Interviewer: The target is the ribonuclease P protein component from Calycomorphotria hydatis: MRAGDQYLLIFGMPNGGEISRFGVSVSRKHGGAVKRNRLKRLLREAYRLEQHQVPVGWDFILIPKQDAGAKLADFRHSIKRCTNKLPRRLDANRSPAR

The starting minibinder is: DKEELKEIFQILKDLVNDPDFEKVFSNKRRFRFIKRFLNNLDEEDEDFEEIIEAVIDLFEEEMFRFFREARRLGLSPDFFFDIFLQ

Backbone model:
């Protein structure tokens, strides 16, 4: 399952457990190692701050969008918003949707 | 929708063309197939939405297979996935 906005593309899958987990993928298109490590730190901190607001029992993969200029607050909002879309989208795919 | 799928298509294309991304795939033949497909897919193809949805599903399966295996082994891939415990 996937969701995204201006700042993030998030893939998610139920993990069968009670604890949500995440990974961060930052491609080399974002720039050199310093820039990529800064993005990774921002995403890790944003997830840590939002971790109690994300769906439980999911594995997430966070992919920042190129050149969006995201700050900590932007990533926090994107994580909360996008992760909470995933259970609804999963239910729509399992429902007899047509 | 179409705009979202086009944006995801470009993101996936960028990822598969990163030299280190193949290490995320446990099935190297599937990776090379997906990579070739993404590089040749035309956004204006009338079947674009159906094709990209199928490719996204394969991509997700491989990424999460790798994610779970790396976590099970306690490995942190140093090129693409920084995997964190909650």
């Amino acid at each position: 399952m996937r969701a995204g906005d201006q700042y993030l593309l998030i893939f998610g899958m139920p993990n069968g457990g009670e604890i949500s987990r995440f990974g961060v993928s930052v491609s080399r298109k974002h720039g050199g190692a310093v820039k990529r490590n800064r993005l990774k730190r921002l995403l890790r901190e944003a997830y840590r701050l939002e971790q109690h607001q994300v769906p439980v029992g999911w594995d997430f993969i966070l992919i920042p969008k190129q050149d969006a200029g995201a700050k900590l607050a932007d990533f926090r909002h994107s994580i909360k918003r996008c992760t909470n879309k995933l259970p609804r989208r999963l239910d729509a795919n399992r429902s007899p949707a047509r | 929708d179409k705009e979202e799928l086009k944006e995801i298509f470009q993101i996936l294309k960028d990822l598969v063309n990163d030299p280190d991304f193949e290490k995320v795939f446990s099935n190297k033949r599937r990776f090379r197939f997906i990579k070739r497909f993404l590089n040749n897919l035309d956004e204006e193809d009338e079947d674009f939405e159906e094709i990209i949805e199928a490719v996204i599903d394969l991509f997700e399966e491989e990424m999460f297979r790798f994610f779970r295996e790396a976590r099970r082994l306690g490995l942190s891939p140093d090129f693409f996935f920084d995997i964190f415990l909650q």

Designer: Every structure and binding effect here is computed rather than measured.

Interviewer: Binder Glu7 and Asp18 form salt bridges with target Lys65 and Arg28, respectively. Summarise the consequence of glutamate 7 to glutamine with aspartate 18 to tryptophan.

Designer: Greatly reduced predicted binding, with no reliable placement of the binder. Losing both charge pairs may be responsible.

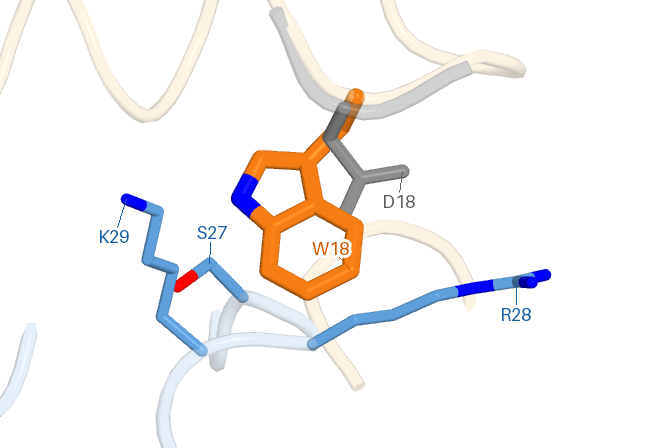
Aspartate 18 to tryptophan, overlaid on the earlier pose, with the old side chain gray, the new orange, and target Ser27, Arg28 and Lys29 blue. In every panel, a dashed line is a polar contact in that particular model; some don't hold up in repeat predictions, and the text doesn't count them.

Interviewer: Binder Lys28, in a loop, has no lasting target contact. Does lysine 28 to serine strengthen, weaken or preserve binding?

Designer: Strengthens, by this estimate, and the mutant becomes the template. Serine makes no lasting contact either, and binder Ile8 leaves target Arg2, so the contacts don't explain the gain.

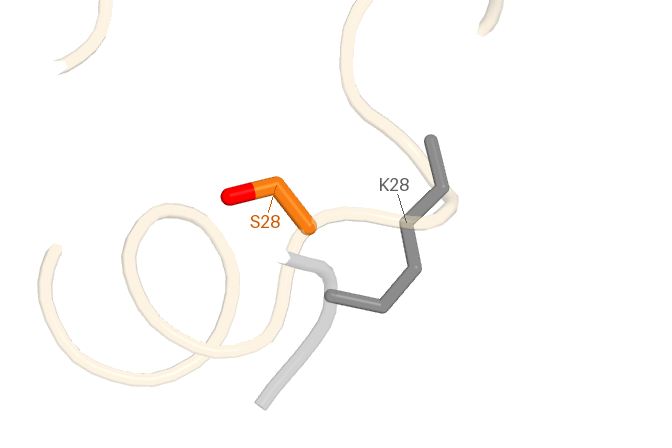
Lysine 28 to serine, with no target residue nearby.

Interviewer: Binder Ile11 rests against target Leu9 and Lys65, Asp18 against target Ser27 and Arg28, and Phe81 grazes target Val24. How do isoleucine 11 to leucine, aspartate 18 to methionine and phenylalanine 81 to glycine affect recognition?

Designer: Predicted recognition suffers badly, and no dependable complex emerges. Methionine cannot replace aspartate's hydrogen bond to the target's Arg28 backbone, which may contribute.

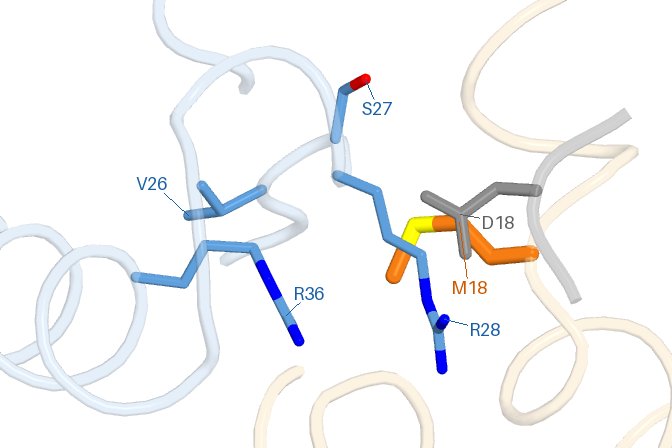
Aspartate 18 to methionine, near target Ser27 and Arg28.

Interviewer: Binder Glu7 and Glu53 pair with target Lys65 and Arg2, while Leu15 skims target Ser25, Ser27 and Ile63. Evaluate glutamate 7 to tyrosine, leucine 15 to phenylalanine and glutamate 53 to phenylalanine.

Designer: Computed affinity decreases sharply, leaving the binder's position uncertain. The rings remove two salt bridges and may crowd the interface.

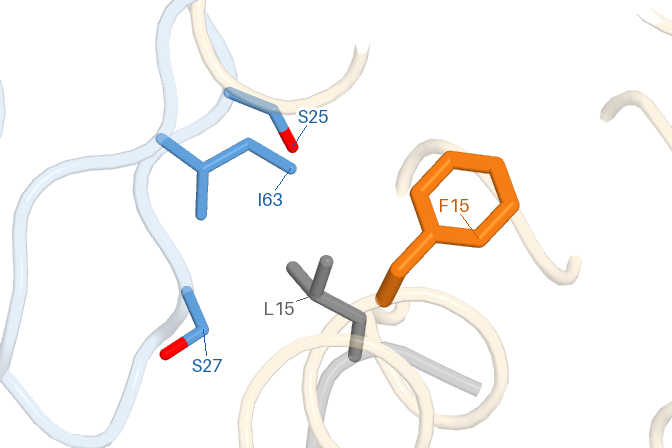
Leucine 15 to phenylalanine, overlaid near target Ser25, Ser27 and Ile63.

Interviewer: Binder Asp18 hydrogen-bonds from its loop to the target's Arg28 backbone. Is complex formation favoured by aspartate 18 to phenylalanine alone?

Designer: Strongly disfavoured in the prediction, with no credible pose. This single mutation suggests that the basic patch there needs a small, acidic hydrogen-bond acceptor.

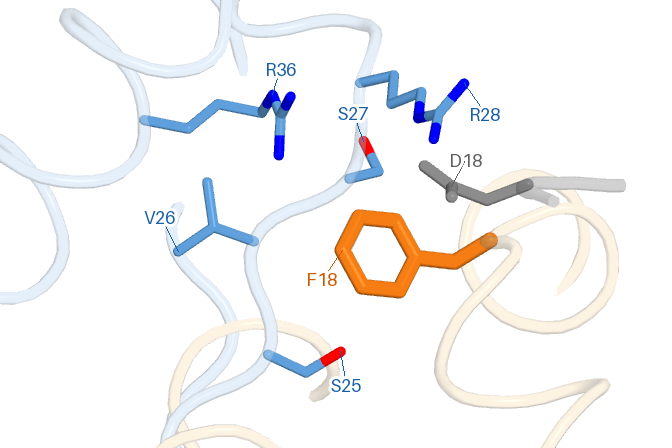
Aspartate 18 to phenylalanine, overlaid near target Ser27, Arg28 and Arg36.

Interviewer: Binder Ile11, Leu15 and Ile56 lie by target Leu9, Ile63 and Arg2, respectively. Classify isoleucine 11 to threonine, leucine 15 to lysine and isoleucine 56 to serine.

Designer: Strongly affinity-reducing, as modelled, with no settled arrangement. Polar replacements probably spoil the helices' hydrophobic face.

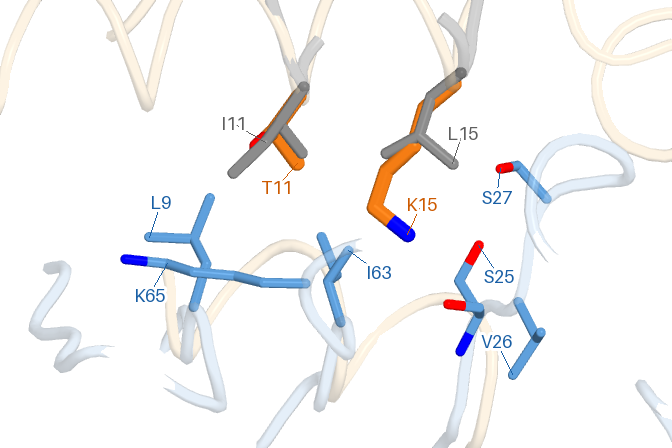
Isoleucine 11 to threonine and leucine 15 to lysine, overlaid near target Leu9, Ile63 and Lys65.

Interviewer: Summarise isoleucine 11 to glutamine with aspartate 18 to asparagine, where the old residues meet target Leu9, Lys65, Ser27 and Arg28.

Designer: Much weaker predicted binding, without a trustworthy pose. Asparagine keeps aspartate's size, so lost charge, lost isoleucine packing or both may matter.

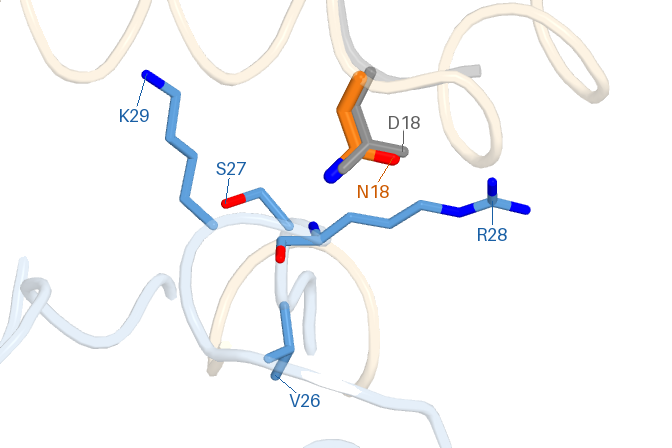
Aspartate 18 to asparagine, overlaid near target Ser27 and Arg28.

Interviewer: Binder Glu60 touches target Phe11 and hydrogen-bonds to target Met1; Phe81 grazes target Val24, and Leu85 has no regular partner. What is your estimate for glutamate 60 to methionine, phenylalanine 81 to glutamate and leucine 85 to alanine?

Designer: Predicted binding strengthens, making this the template. Met60 loses the hydrogen bond but lies against target Met1 and Phe11, plausibly suiting those nonpolar neighbours. Glu81 gains a backbone hydrogen bond with target Val24 and a salt bridge with target Arg44. Ala85 brushes target Ile19, Ser20 and Arg21. No mutation earns the credit alone.

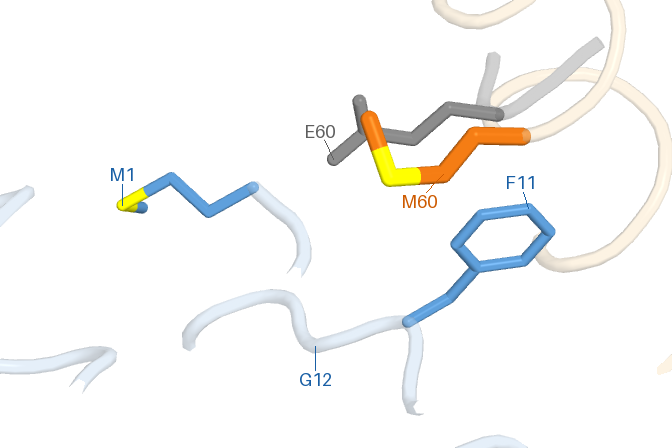
Glutamate 60 to methionine, near target Met1 and Phe11.

Interviewer: Binder Met60 and Glu81 hold those contacts, and Gln86 skims target Ile19. How do methionine 60 to tryptophan, glutamate 81 to aspartate and glutamine 86 to methionine affect recognition?

Designer: Modelled recognition suffers greatly. Trp60 meets target Phe11, Ile61 and Ile63, Asp81 lacks the salt bridge, and Met86 makes only glancing contacts. Binder Ile11 and Leu15 lose some packing. Tryptophan may be too bulky, or aspartate too short.

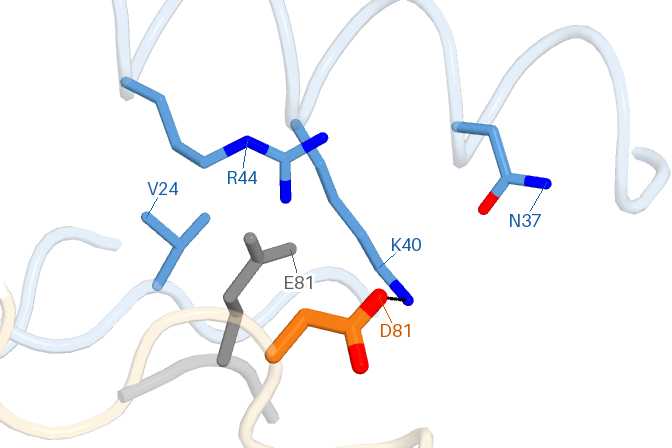
Glutamate 81 to aspartate, near target Val24, Lys40 and Arg44.

Interviewer: Binder Leu15 sits against target Ser27 and Ile63. Evaluate leucine 15 to methionine.

Designer: No discernible effect on predicted affinity, so leucine stays. Methionine still reaches target Ile63, suggesting a similarly sized hydrophobe suffices.

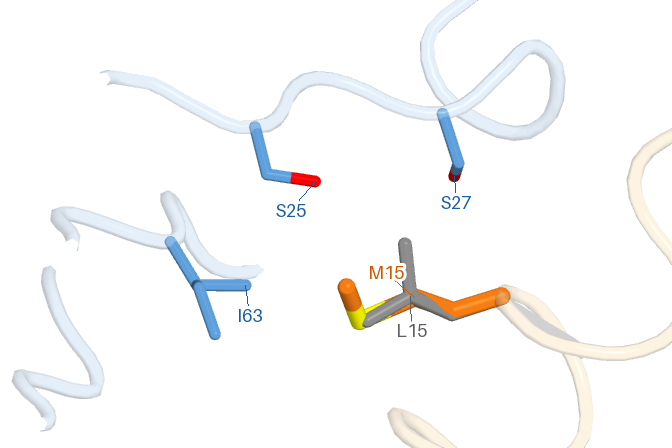
Leucine 15 to methionine, near target Ser27 and Ile63.

Interviewer: Binder Asp20 pairs with target Arg28 and Arg36, Glu53 with target Arg2, and Phe59 touches target Phe11. Do aspartate 20 to phenylalanine, glutamate 53 to glutamine and phenylalanine 59 to tryptophan favour complex formation?

Designer: It is predicted to be heavily disfavoured. Trp59 keeps its partner, but the binder shifts and those salt bridges vanish, a likely cost against so basic a target.

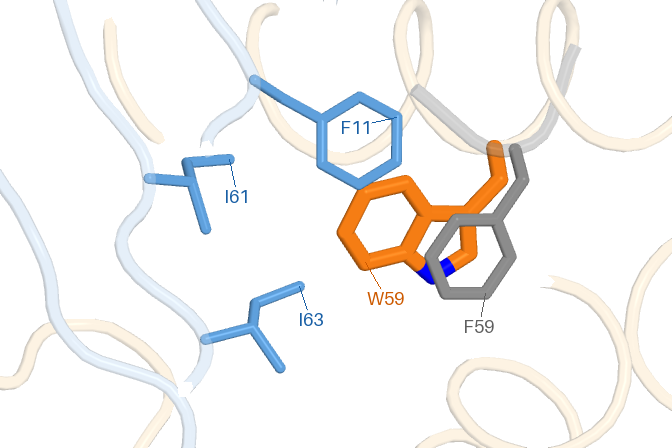
Phenylalanine 59 to tryptophan, near target Phe11, Ile61 and Ile63.

Interviewer: Binder Phe59 and Met60 cover target Phe11, and Glu81 pairs with target Arg44. Classify phenylalanine 59 to histidine, methionine 60 to histidine and glutamate 81 to aspartate.

Designer: Severely affinity-reducing, as computed, with no clear placement. Histidines may be too polar for that aromatic patch, and the shorter acid may contribute.

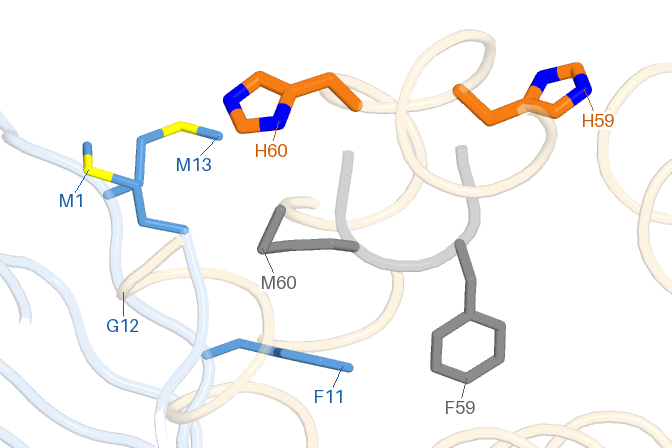
Phenylalanine 59 and methionine 60 to histidine, overlaid near target Met1 and Phe11.

Interviewer: Binder Arg71 leans on target Arg21 despite their like charges. Summarise arginine 71 to glycine.

Designer: Essentially unaltered predicted binding, so the template stands. Glycine hardly reaches the target; relieved repulsion may offset lost packing.

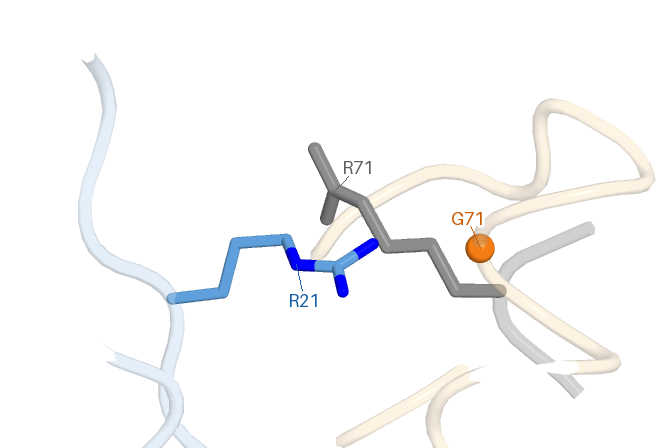
Arginine 71 to glycine near target Arg21, with the old binder overlaid on the new pose.

Interviewer: Binder Met60 contacts target Met1 and Phe11, while Arg71 and Ala85 border target Arg21. What is your estimate for methionine 60 to arginine, arginine 71 to alanine and alanine 85 to valine?

Designer: Predicted binding weakens drastically, and the pose is unresolved. Since position 71 tolerates glycine, I suspect the positive charge at 60, though valine could contribute.

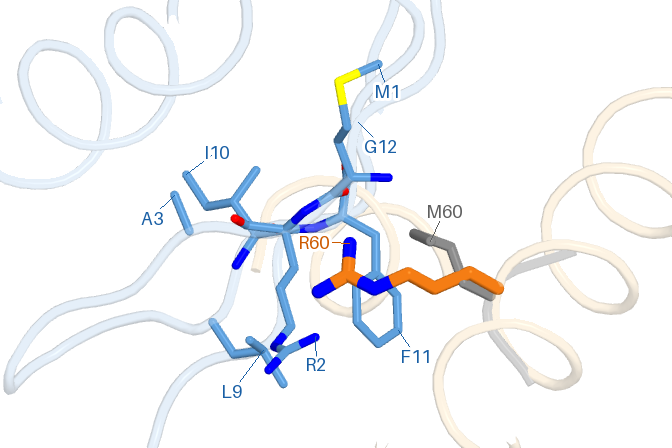
Methionine 60 to arginine, overlaid near target Met1, Arg2 and Phe11.

Interviewer: Binder Phe79 shares a backbone hydrogen bond with target Val26. How does phenylalanine 79 to arginine affect recognition?

Designer: Modelled recognition looks essentially the same, and phenylalanine stays. Arg79 finds no stable partner, but binder Phe67 and Pro77 gain contact with target Arg21, perhaps compensating.

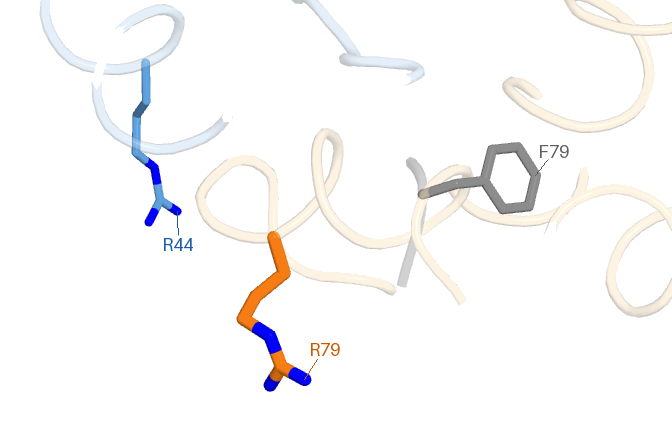
Phenylalanine 79 to arginine near target Arg44, with the old binder overlaid on the new pose.

Interviewer: Binder Leu5 grazes target Arg2, Phe64 nestles among target Phe11, Gly12, Met13, Asp59 and Ile61, and Asp78's backbone hydrogen-bonds to target Lys40. Evaluate leucine 5 to histidine, phenylalanine 64 to tyrosine and aspartate 78 to tyrosine.

Designer: Computed affinity decreases steeply, and the binder moves. His5 still grazes its partner, Tyr64 meets target Met13 and Asn15, and Tyr78 meets target Phe22. The added hydroxyl at 64 may fit poorly, though this mutant doesn't isolate it.

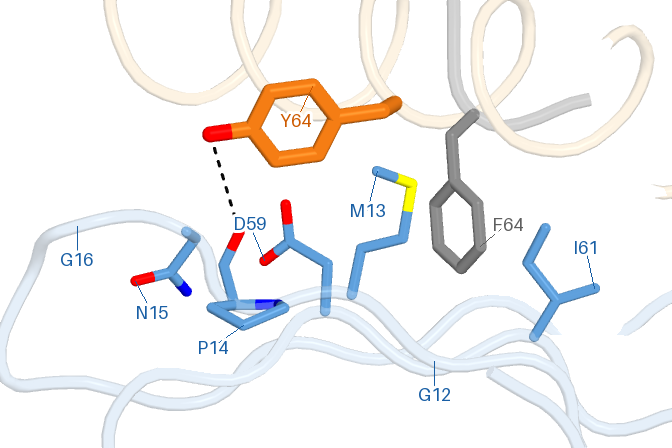
Phenylalanine 64 to tyrosine, near target Met13, Asn15 and Ile61.

Interviewer: Binder Ile8, on the first helix, presses against target Arg2 and Leu9. Is complex formation favoured by isoleucine 8 to alanine?

Designer: Disfavoured, in the prediction. Alanine only brushes target Arg2 and is probably too small to fill the space.

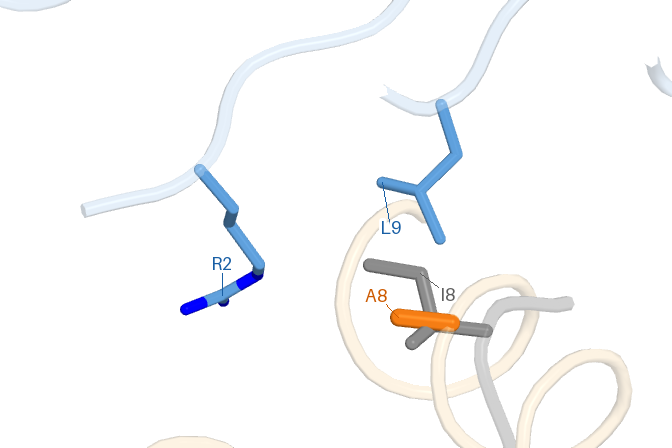
Isoleucine 8 to alanine, near target Arg2 and Leu9.

Interviewer: In the binder's tail, Phe80 rests on target Ser25 and Phe84 has no persistent contact. Classify phenylalanine 80 to serine with phenylalanine 84 to tyrosine.

Designer: Strongly affinity-enhancing, as modelled, and this becomes the template. Ser80 hydrogen-bonds to target Lys40, while Tyr84 remains unengaged. Binder Pro77 gains contact with target Gly23 and a backbone hydrogen bond with target Val24. The tail may settle better along that strand, though either mutation could be responsible.

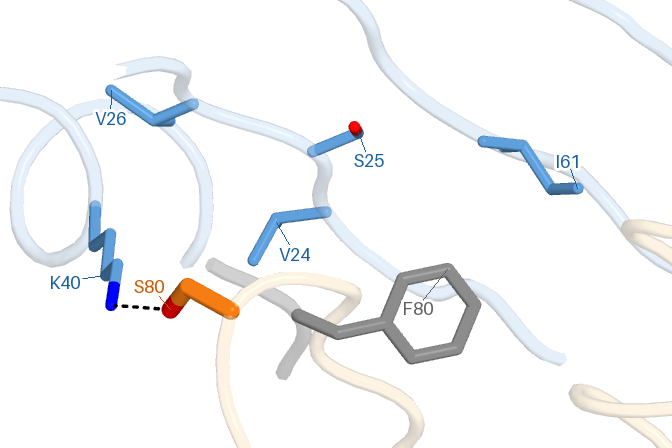
Phenylalanine 80 to serine, near target Val24, Ser25 and Lys40.

Interviewer: Binder Glu4 has no regular partner, Leu15 touches target Ile63, and Glu53 pairs with target Arg2. Summarise glutamate 4 to serine, leucine 15 to threonine and glutamate 53 to threonine.

Designer: Greatly reduced predicted binding. Ser4 and Thr53 hold no contacts, Thr15 only skims target Ser25, and binder Ile8 and Leu12 lose packing. A looser first helix and the missing salt bridge are plausible causes.

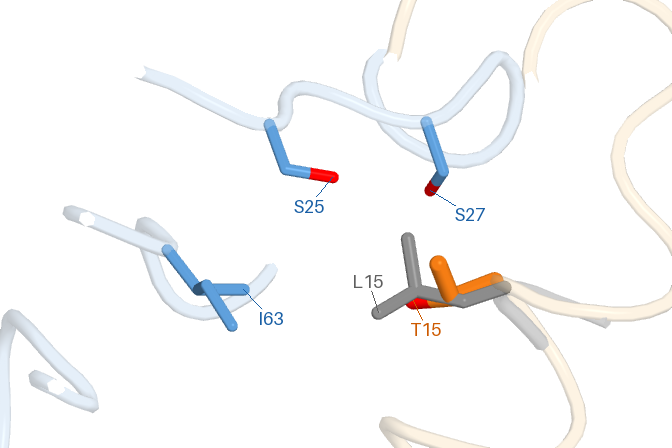
Leucine 15 to threonine, near target Ser25, Ser27 and Ile63.

Interviewer: Which design comes out best?

Designer: The template carrying Ser28, Met60, Ser80, Glu81, Tyr84 and Ala85, predicted to bind far better than the start: DKEELKEIFQILKDLVNDPDFEKVFSNSRRFRFIKRFLNNLDEEDEDFEEIIEAVIDLFMEEMFRFFREARRLGLSPDFSEDIYAQ

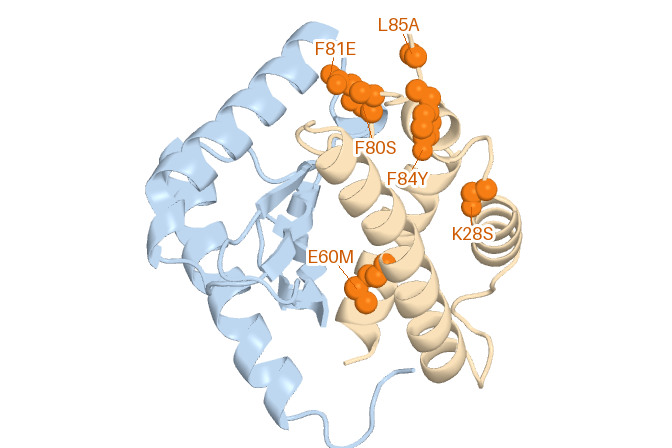
The final complex, with the target pale blue, the binder pale orange and changed side chains as orange spheres.

Interviewer: What does this target want from a binder?

Designer: The predictions favour a hydrophobic centre with an acidic rim. Binder Ile8, Ile11, Leu15, Phe59, Met60, Phe64 and Phe67 cover the target's strands around Leu9, Phe11, Ile61 and Ile63. Binder Glu7, Asp20 and Glu53 pair with basic side chains, and Asp18 holds the target's Arg28 backbone. The favoured tail follows target Val24 and offers polar groups to target Lys40 and Arg44.

Single mutations argue against an aromatic ring at binder position 18 or shrinking Ile8. Combined mutants suggest, less firmly, avoiding lost rim acids and extra bulk, polarity or positive charge in the centre.